# Nanobody against the ribonuclease P protein component of Candidatus Curtissbacteria

The most distinctive feature of this site is a phenylalanine on a target helix, one of a neighboring pair, which offers a flat greasy face amid many positive charges. The target is the ribonuclease P protein component from Candidatus Curtissbacteria, a protein that works with an RNA partner to mature transfer RNA. The binder is a nanobody, and both chains are numbered sequentially from their first residue shown. Structures and outcomes alike are computed, not measured: plausible, but untested at the bench.

Target sequence: MLPSKSRLKTSFFRSESKKYKKRVWGKNIVLSFEKGSGQLKAGVVVSKKIAALATRRNRIKRMIYESLRGYQDKLNGDLVIIVKEDLADLKKAEVEKILQPLLKKLI

Starting nanobody sequence: EVQLVESGGGVVQPGGSLRLSCVASRIDYDLDFVAWYRQTPGNQRDWLATILVDDTKDYADSVKGRFTVSRDNAKNTVYLQMNSLRPEDTALYYCRDRLYDYWGQGTLVTVSS

Predicted structure:
Amino acid sequence: MLPSKSRLKTSFFRSESKKYKKRVWGKNIVLSFEKGSGQLKAGVVVSKKIAALATRRNRIKRMIYESLRGYQDKLNGDLVIIVKEDLADLKKAEVEKILQPLLKKLI
Amino acid sequence: EVQLVESGGGVVQPGGSLRLSCVASRIDYDLDFVAWYRQTPGNQRDWLATILVDDTKDYADSVKGRFTVSRDNAKNTVYLQMNSLRPEDTALYYCRDRLYDYWGQGTLVTVSS
Repeated sequence: MLPSKSRLKTSFFRSESKKYKKRVWGKNIVLSFEKGSGQLKAGVVVSKKIAALATRRNRIKRMIYESLRGYQDKLNGDLVIIVKEDLADLKKAEVEKILQPLLKKLI
Repeated sequence: EVQLVESGGGVVQPGGSLRLSCVASRIDYDLDFVAWYRQTPGNQRDWLATILVDDTKDYADSVKGRFTVSRDNAKNTVYLQMNSLRPEDTALYYCRDRLYDYWGQGTLVTVSS
């Protein structure tokens, strides 16, 4: 699982981005990456429209953060992950299969 | 192509309130990552507030406690509620979609006695 120190802080949302941006649109997930000099920081966004129950939203977030393990040394910058479909019934391995091709486009 | 459209600006006395709205020009466009900014003549745009599709919110210190960002997903609209307005809040107010870097044209707020 991606460590809490590698998760985006609210301060990320404060400033105008001056960095290179890369966006990847998947069927279930949108990635927005802003390249920077620091280690990867990631935030996962799951709305109540996608999953009404908080337990489902938290499960989706956990599976995605677990799938980011190993990218801390491969990506430098800030990554916003917006979930477009309820993934809570999937297994972790299935979420990884969805996410890995999208993440590779950022490297 | 998508345009964002701000509305709700106007003239108000100090201490008054206004609510700004931000909509997309396309009905099928999701407002997932929206921020509000303001600009005075000769200055850069100042960030004010951000709202994400999961209702995550953050505010600049200068407006925290006075401004509230919110969303109505049924109307595909993001709002900026501005209370306790001061003359220094006079500016052109913009919304921005940070995923695609779309900006609106701005709506003018004037706070004057």

The phenylalanine is the target's Phe13. In the starting model, the binder's Phe33 (CDR1), Trp47 (framework), and Thr50 and Leu52 (CDR2) all met it. Around it, the binder's acidic residues faced basic ones on the target: Asp30 and Asp32 faced Lys84, Asp58 faced Arg14, and Asp101 faced Arg23. CDR3 lay along the target's strands, with Leu99 against Ile82 and Tyr100 against Trp25. Each step below was built on the best design so far.

## L52T + R96K + L99F

Modeling suggested that, upon L52T + R96K + L99F, the binder lost affinity for the target. In the best design so far, Leu52 in CDR2 touched the target's Phe13 and Val45. In CDR3, Arg96 formed a salt bridge with Glu16 while sitting near the like-charged Lys21, and Leu99 lay against Ile82 with a backbone hydrogen bond to Arg23. The variant's own placement was too uncertain to read new contacts. One likely factor is that threonine, smaller and more polar than leucine, suited the greasy Phe13 and Val45 less well. The shares of the three substitutions cannot be separated, and none was kept.

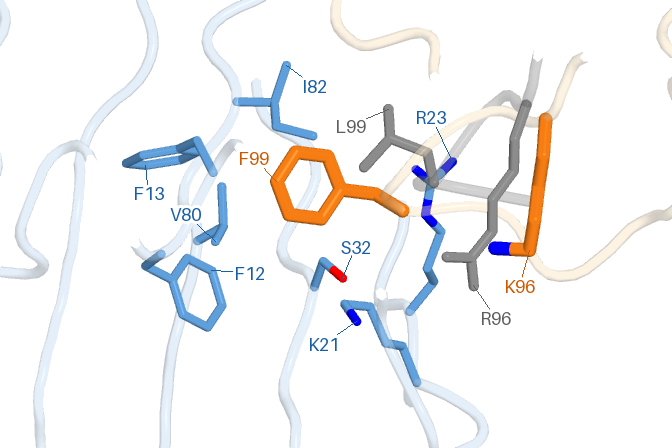
Close-up of L99F and R96K near the target's Phe13, Lys21, Arg23 and Ile82, with the old side chains in gray, the new ones in orange and the target's residues in blue. Only one of the repeated predictions is pictured each time, with dashes for its possible hydrogen bonds; the description keeps to bonds found in a majority of the models.

## F33M + L52V + Y100E

Scored computationally, the F33M + L52V + Y100E variant drew a predicted verdict of detrimental. Phe33 in CDR1 had rested against the target's Phe12, Phe13 and Val80, and Leu52 against Phe13 and Val45. Tyr100 in CDR3 had stacked up against Trp25 and hydrogen-bonded to it. The model gave no dependable position for the replacements. Glutamate probably fitted poorly at position 100, since it set a charged group where an aromatic ring had met Trp25. All three substitutions were dropped together, so the loss belongs to the set.

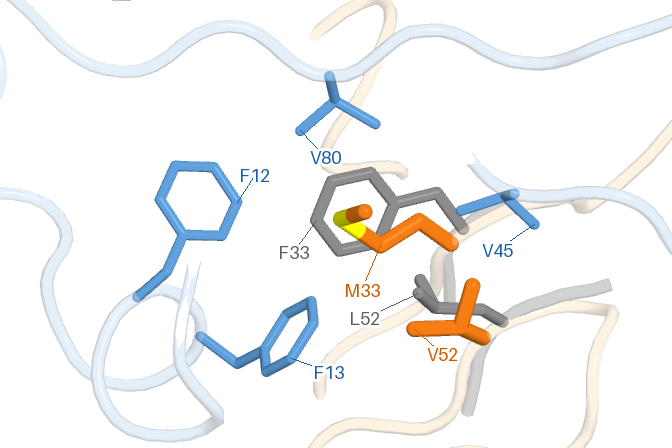
Close-up of F33M and L52V near the target's Phe12, Phe13, Val45 and Val80.

## L99N

The L99N variant's grip on the target was predicted to be far looser than before. This was a single substitution, so the effect can be assigned to it. Leu99, in CDR3, had pressed its side chain against the target's Ile82, while its backbone hydrogen-bonded to Arg23. Where asparagine would settle could not be determined with confidence. The probable reason is polarity: an amide is a poor substitute for a greasy side chain beside isoleucine. Leu99 stayed in the best design so far.

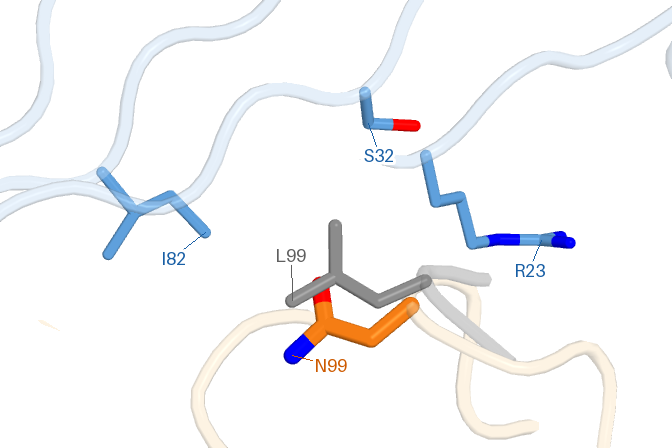
Close-up of L99N, laid onto the earlier design's pose, near the target's Arg23, Ser32 and Ile82.

## V53T + D58T + D101R

With V53T + D58T + D101R, the binder was predicted to hold the target much less firmly. In CDR2, Val53 had lain against the target's Ser47, and Asp58 had touched Thr10 and formed a salt bridge with Arg14. In CDR3, Asp101 had formed a salt bridge with Arg23. No trustworthy contacts could be read for the variant. D101R probably contributed, because it replaced a negative charge with a positive one facing the positive Arg23. That remains an inference, as the three were tried only together here. The best design so far was unchanged.

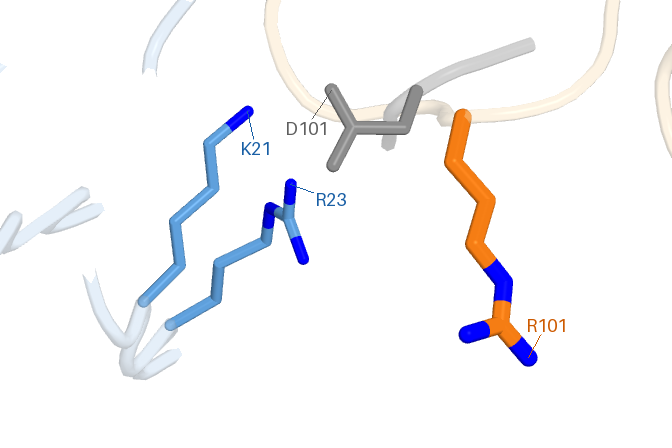
Close-up of D101R, laid onto the earlier design's pose, near the target's Lys21 and Arg23.

## L52S + D54T + D58N

Modeling suggested that, upon L52S + D54T + D58N, the binder lost affinity for the target. All three positions are in CDR2. Leu52 had covered parts of the target's Phe13 and Val45, Asp54 had also touched Val45, and Asp58 had paired with Arg14 while touching Thr10. The new side chains could not be placed reliably. Serine at position 52 was a likely weak point, being small and polar where leucine had met two greasy residues. How much the other two substitutions added is unknown, and all three were set aside.

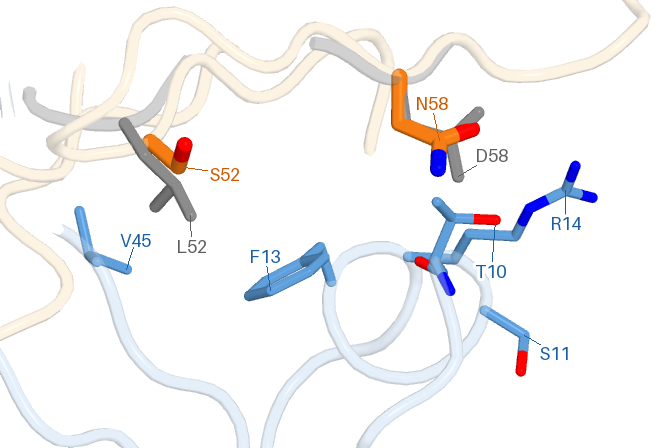
Close-up of D58N and L52S, laid onto the earlier design's pose, near the target's Thr10, Phe13, Arg14 and Val45.

## R96K + L99W

Scored computationally, the R96K + L99W variant drew a predicted verdict of strongly detrimental. Both residues are in CDR3. Arg96 had its salt bridge with the target's Glu16, and Leu99 had its contact with Ile82 and its backbone hydrogen bond to Arg23. The variant's contacts were not resolved with any certainty. Tryptophan is much bulkier than leucine, which may have made it hard to accommodate beside Ile82. The pair was not split, so lysine's share stayed open, and the best design so far kept Arg96 and Leu99.

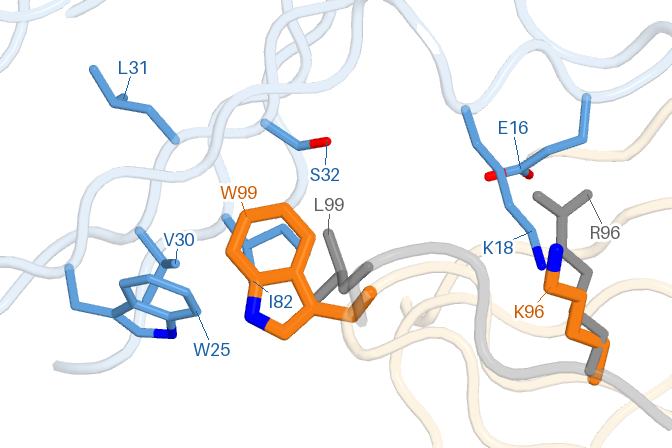
Close-up of L99W and R96K near the target's Glu16, Trp25, Val30 and Ile82.

## R96K + Y100Q

The R96K + Y100Q variant's grip on the target was predicted to be far tighter than before. Lys96 reproduced what Arg96 had done, with a salt bridge to the target's Glu16 and an uneasy closeness to Lys21. Gln100 still lay against Trp25 but lost the hydrogen bond that Tyr100 had made to it. Elsewhere, the binder's Asp101 came near the like-charged Glu16. None of these changes accounts for so large a gain, and the contacts leave it unexplained. Both substitutions were carried forward.

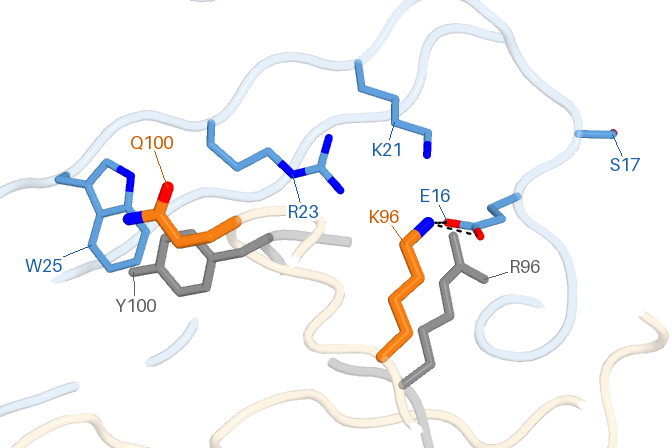
Close-up of R96K and Y100Q near the target's Glu16, Lys21, Arg23 and Trp25.

## D58F

With D58F, the binder was predicted to hold the target more firmly. This substitution was made alone. Asp58, in CDR2, had touched the target's Thr10 and formed a salt bridge with Arg14; Phe58 gave up both and lay against Phe13 instead. Nearby, Thr50 lost its hydrogen bond to the backbone of Phe13, and Leu52 lost its contact with Phe13. Asp101 no longer sat close to Glu16. The likely benefit was an aromatic ring meeting another, apparently worth more here than the lost charge pair. Phe58 joined the best design so far.

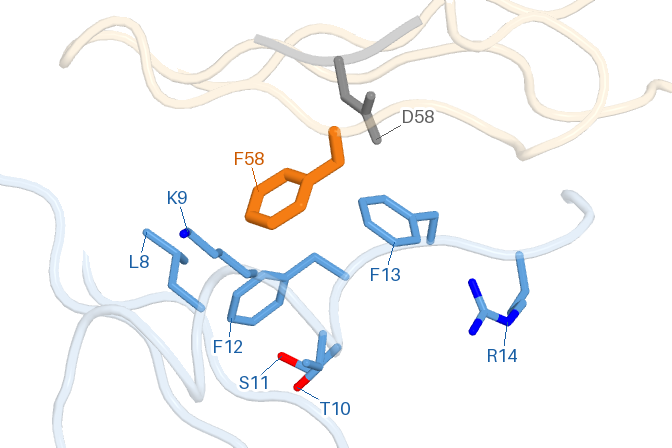
Close-up of D58F near the target's Thr10, Phe13 and Arg14.

## K96R + R98G

Modeling suggested that, upon K96R + R98G, the binder lost a great deal of affinity for the target. Lys96 had paired with the target's Glu16. Arg96 did not, and was left near the positive Lys21 and Arg23. Arg98 had formed a salt bridge with Glu34, which glycine cannot do, though the backbone hydrogen bond to Arg23 survived. The binder also shifted: Asp30 exchanged Lys84 for Lys49, Tyr37 gained a hydrogen bond to the backbone of Phe13, and Trp47 and Phe58 came away from Phe13. An arginine with positive neighbors and no acidic partner probably hurt. Both substitutions were dropped.

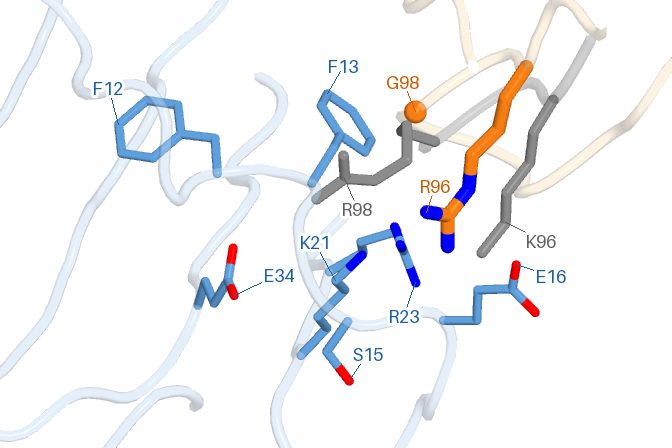
Close-up of R98G and K96R near the target's Phe13, Glu16, Arg23 and Glu34.

## F33W + T56S + R98G

Scored computationally, the F33W + T56S + R98G variant drew a predicted verdict of beneficial. In the best design so far, Phe33 touched only the target's Val80; Trp33 reached Phe13 and Ser32 as well. Position 56 in CDR2 had no steady contact before or after. Gly98 again gave up the salt bridge with Glu34 and kept its backbone hydrogen bond to Arg23. Leu52 regained Phe13, while Leu99 lost its backbone hydrogen bond to Arg23 and Asp101 its salt bridge with Lys21. Tryptophan's larger aromatic surface plausibly helped, although the three substitutions were not separated. All were carried forward.

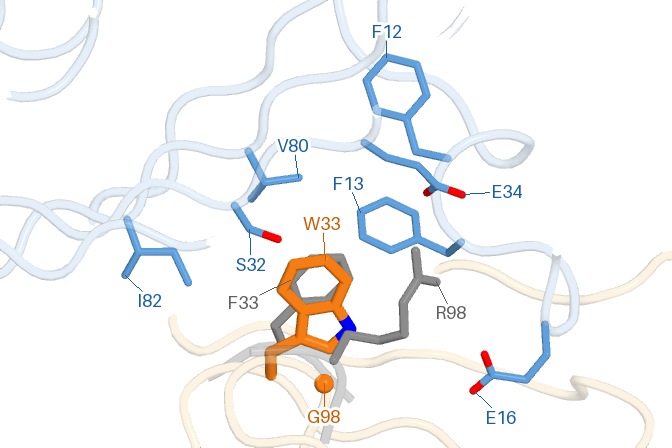
Close-up of F33W and R98G near the target's Phe13, Ser32, Glu34 and Val80.

## F58L

The F58L variant's grip on the target was predicted to be far looser than before. Only this residue changed. Phe58 had been lying against the target's Thr10 and Phe13, and the model could not say with confidence where leucine would sit. Leucine is also greasy, so the loss suggests that the aromatic ring itself mattered beside Phe13. Phe58 was retained.

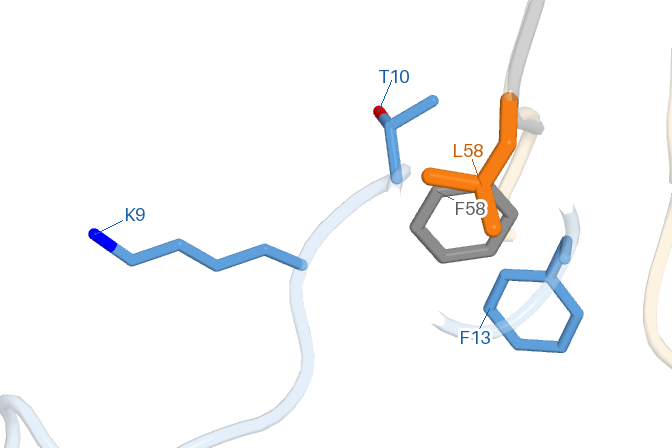
Close-up of F58L, laid onto the earlier design's pose, near the target's Lys9, Thr10 and Phe13.

## T50Y + F58G + L99Y

With T50Y + F58G + L99Y, the binder was predicted to hold the target much less firmly. Thr50 had touched the target's Phe13, Phe58 had covered Thr10 and Phe13, and Leu99 had nestled against Val30 and Ile82. No firm arrangement emerged for the new residues. Glycine has no side chain to replace the ring at position 58, which probably accounts for part of the loss. The two tyrosines may have added to it, but they were not tested apart. The best design so far stood.

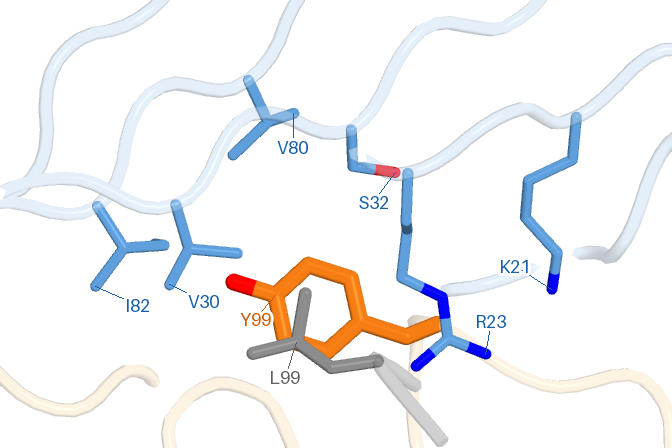
Close-up of L99Y near the target's Arg23, Val30, Val80 and Ile82.

## L52V + Y59L + L99V

Modeling suggested that, upon L52V + Y59L + L99V, the binder lost a great deal of affinity for the target. Val52 kept the contacts of Leu52 with the target's Phe13 and Val45. Tyr59 had only grazed Thr10, and Leu59 made no steady contact. Val99 gained a backbone hydrogen bond to Arg23 but lost Val30 and Ile82. Gly98 moved its backbone hydrogen bond from Arg23 to Lys21, and Asp101 formed a salt bridge with Lys21. The shorter valine at position 99 was the likeliest weakness, since it no longer reached the greasy strand residues. None of the set was kept.

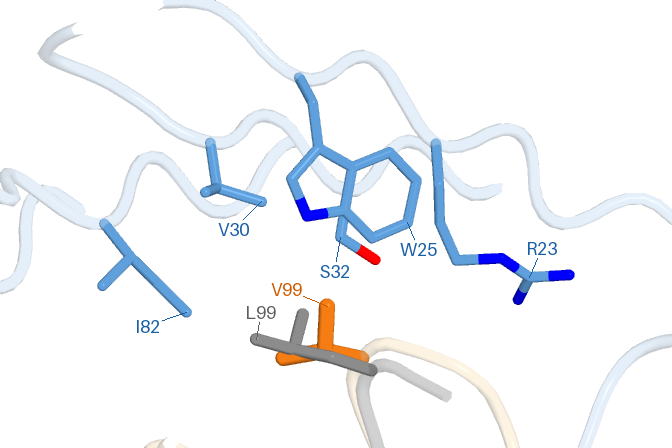
Close-up of L99V near the target's Arg23, Val30, Ser32 and Ile82.

## W33L + T50Y + V53T

Scored computationally, the W33L + T50Y + V53T variant drew a predicted verdict of strongly detrimental. Trp33 had spanned the target's Phe13, Ser32 and Val80, Thr50 had touched Phe13, and Val53 had met Ser47. The replacements had no well-defined positions. Leucine offers less surface than tryptophan and no aromatic ring, a probable handicap next to Phe13. The effects of T50Y and V53T cannot be told apart from it. The best design so far kept all three original residues.

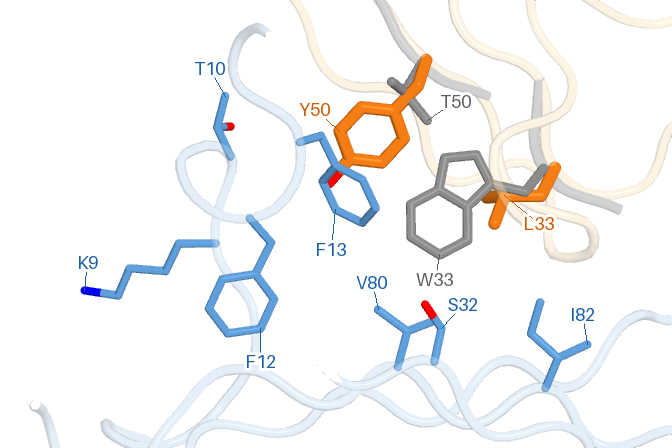
Close-up of W33L and T50Y, laid onto the earlier design's pose, near the target's Thr10, Phe13, Ser32 and Val80.

## L52M + Y59Q + K96R

The L52M + Y59Q + K96R variant's grip on the target was predicted to be tighter than before. Met52 kept the target's Val45 but let go of Phe13, and Gln59 grazed Thr10 much as Tyr59 had. Arg96 held the salt bridge with Glu16 and added contact with Ser17, despite the positive Lys21 and Arg23 nearby. Trp33 now touched Glu16, and Tyr37 in the framework touched Ser17 and hydrogen-bonded to it, while Phe58 lost Thr10. Arginine probably worked here because it kept its acidic partner, though its share is not isolated. All three substitutions were carried forward.

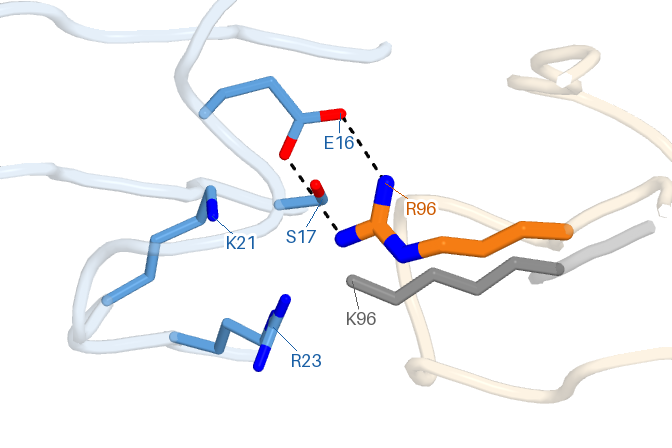
Close-up of K96R near the target's Glu16, Ser17, Lys21 and Arg23.

## W33N + R96N + Q100I

With W33N + R96N + Q100I, the binder was predicted to hold the target much less firmly. Trp33 had spread across the target's Phe12, Phe13, Glu16, Lys21 and Val80. Arg96 had paired with Glu16 and touched Ser17, and Gln100 had rested on Trp25. What replaced these contacts could not be established. Asparagine at position 33 is small and polar, so it probably could not cover the greasy area that tryptophan had. The three losses remain entangled, and none of the substitutions was kept.

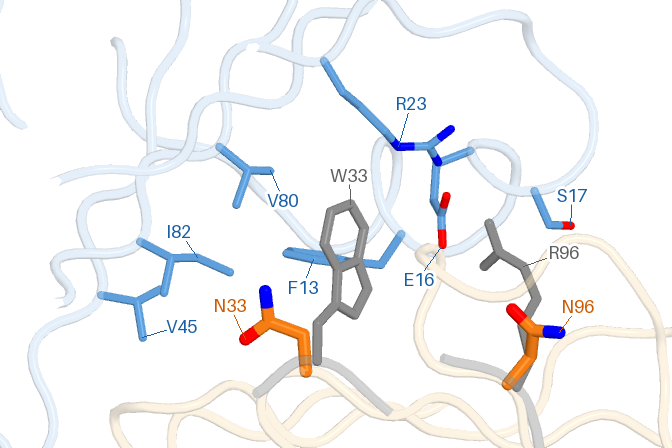
Close-up of W33N and R96N, laid onto the earlier design's pose, near the target's Phe13, Glu16, Ser17 and Val80.

## D30W + D54L + R96N

Modeling suggested that, upon D30W + D54L + R96N, the binder lost a great deal of affinity for the target. Asp30 had formed a salt bridge with the target's Lys84, Asp54 had paired with Lys61 and touched Val45, and Arg96 had paired with Glu16. The variant's binding position was left unsettled. Each substitution removed a charge that had faced its opposite, which is the likeliest common cause. Their separate costs are unknown, and the best design so far retained all three charges.

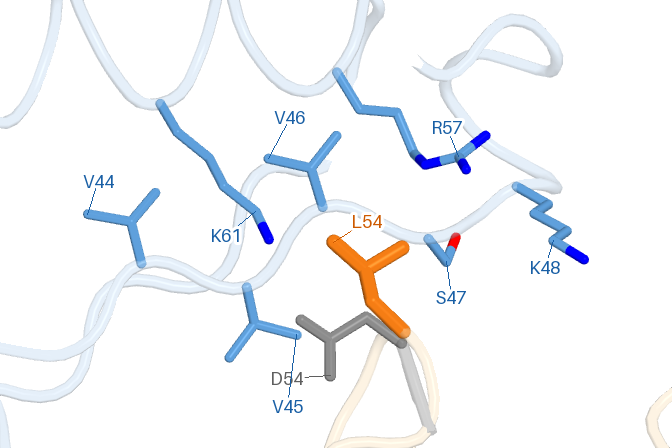
Close-up of D54L, laid onto the earlier design's pose, near the target's Val45, Ser47 and Lys61.

## D30S + F58M + L99I

Scored computationally, the D30S + F58M + L99I variant drew a predicted verdict of strongly detrimental. Asp30 had its salt bridge with the target's Lys84, Phe58 lay against Phe13, and Leu99 combined contact with Ile82 and a backbone hydrogen bond to Arg23. No reliable new contacts could be assigned. Methionine is greasy but has no ring, and that probably counted against it beside Phe13. The other two substitutions may have contributed as well. All three were discarded.

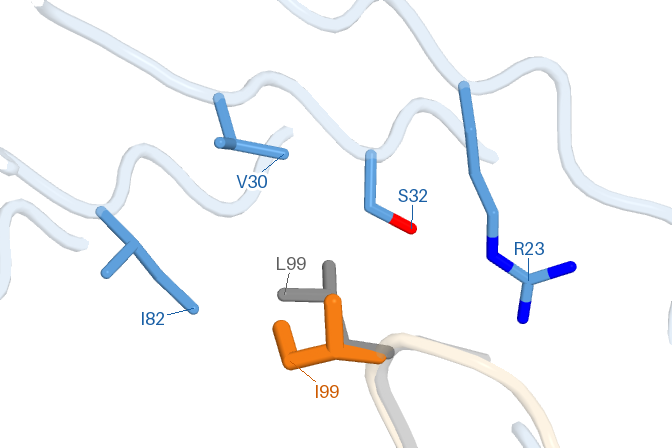
Close-up of L99I, laid onto the earlier design's pose, near the target's Arg23, Val30 and Ile82.

## The overall best design

The best design overall was the one reached with L52M + Y59Q + K96R, predicted to bind far better than the start. It carries F33W, L52M, T56S, D58F, Y59Q, R98G and Y100Q, and position 96 is arginine again, as at the outset.

Final nanobody sequence: EVQLVESGGGVVQPGGSLRLSCVASRIDYDLDWVAWYRQTPGNQRDWLATIMVDDSKFQADSVKGRFTVSRDNAKNTVYLQMNSLRPEDTALYYCRDGLQDYWGQGTLVTVSS

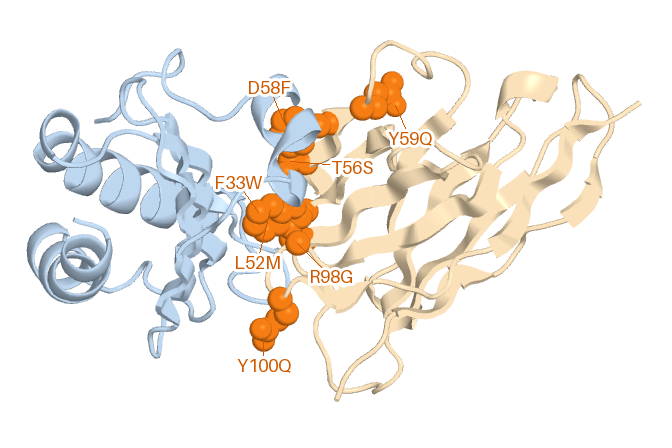
The whole final complex, with the target in pale blue, the binder in pale orange and the side chains that differ from the start as orange spheres.

## What this target wants from a binder

The predictions favor aromatic side chains around the target's Phe13. The clearest case is binder position 58, where phenylalanine improved on aspartate and leucine alone was much worse. At position 33, tryptophan came in with a gain, while methionine, leucine and asparagine all appeared in losing sets. Those sets mixed several substitutions, so the lesson there is softer.

Position 99 favors leucine against Ile82. Asparagine alone was strongly unfavorable, and the larger or differently shaped greasy residues tried there also lost, though always in company or, for tryptophan, beside R96K. At position 52, a long greasy side chain looks safest: methionine was accepted, whereas serine, threonine and valine fell in mixed sets. Position 100 accepted glutamine against Trp25, while glutamate and isoleucine appeared only in losing sets.

Charge should be matched to its partner. The predictions favor keeping aspartate at positions 30, 54 and 101, facing Lys84, Lys61 and Arg23, although these were never changed singly. Position 96 wants a positive side chain that reaches Glu16; both lysine and arginine served, depending on their company. Not every charge pair is worth keeping, since losing the one between Asp58 and Arg14 came with a gain. What to avoid is a positive charge facing Arg23 without an acidic partner, a small or polar residue over the greasy patch, and the loss of the ring at position 58.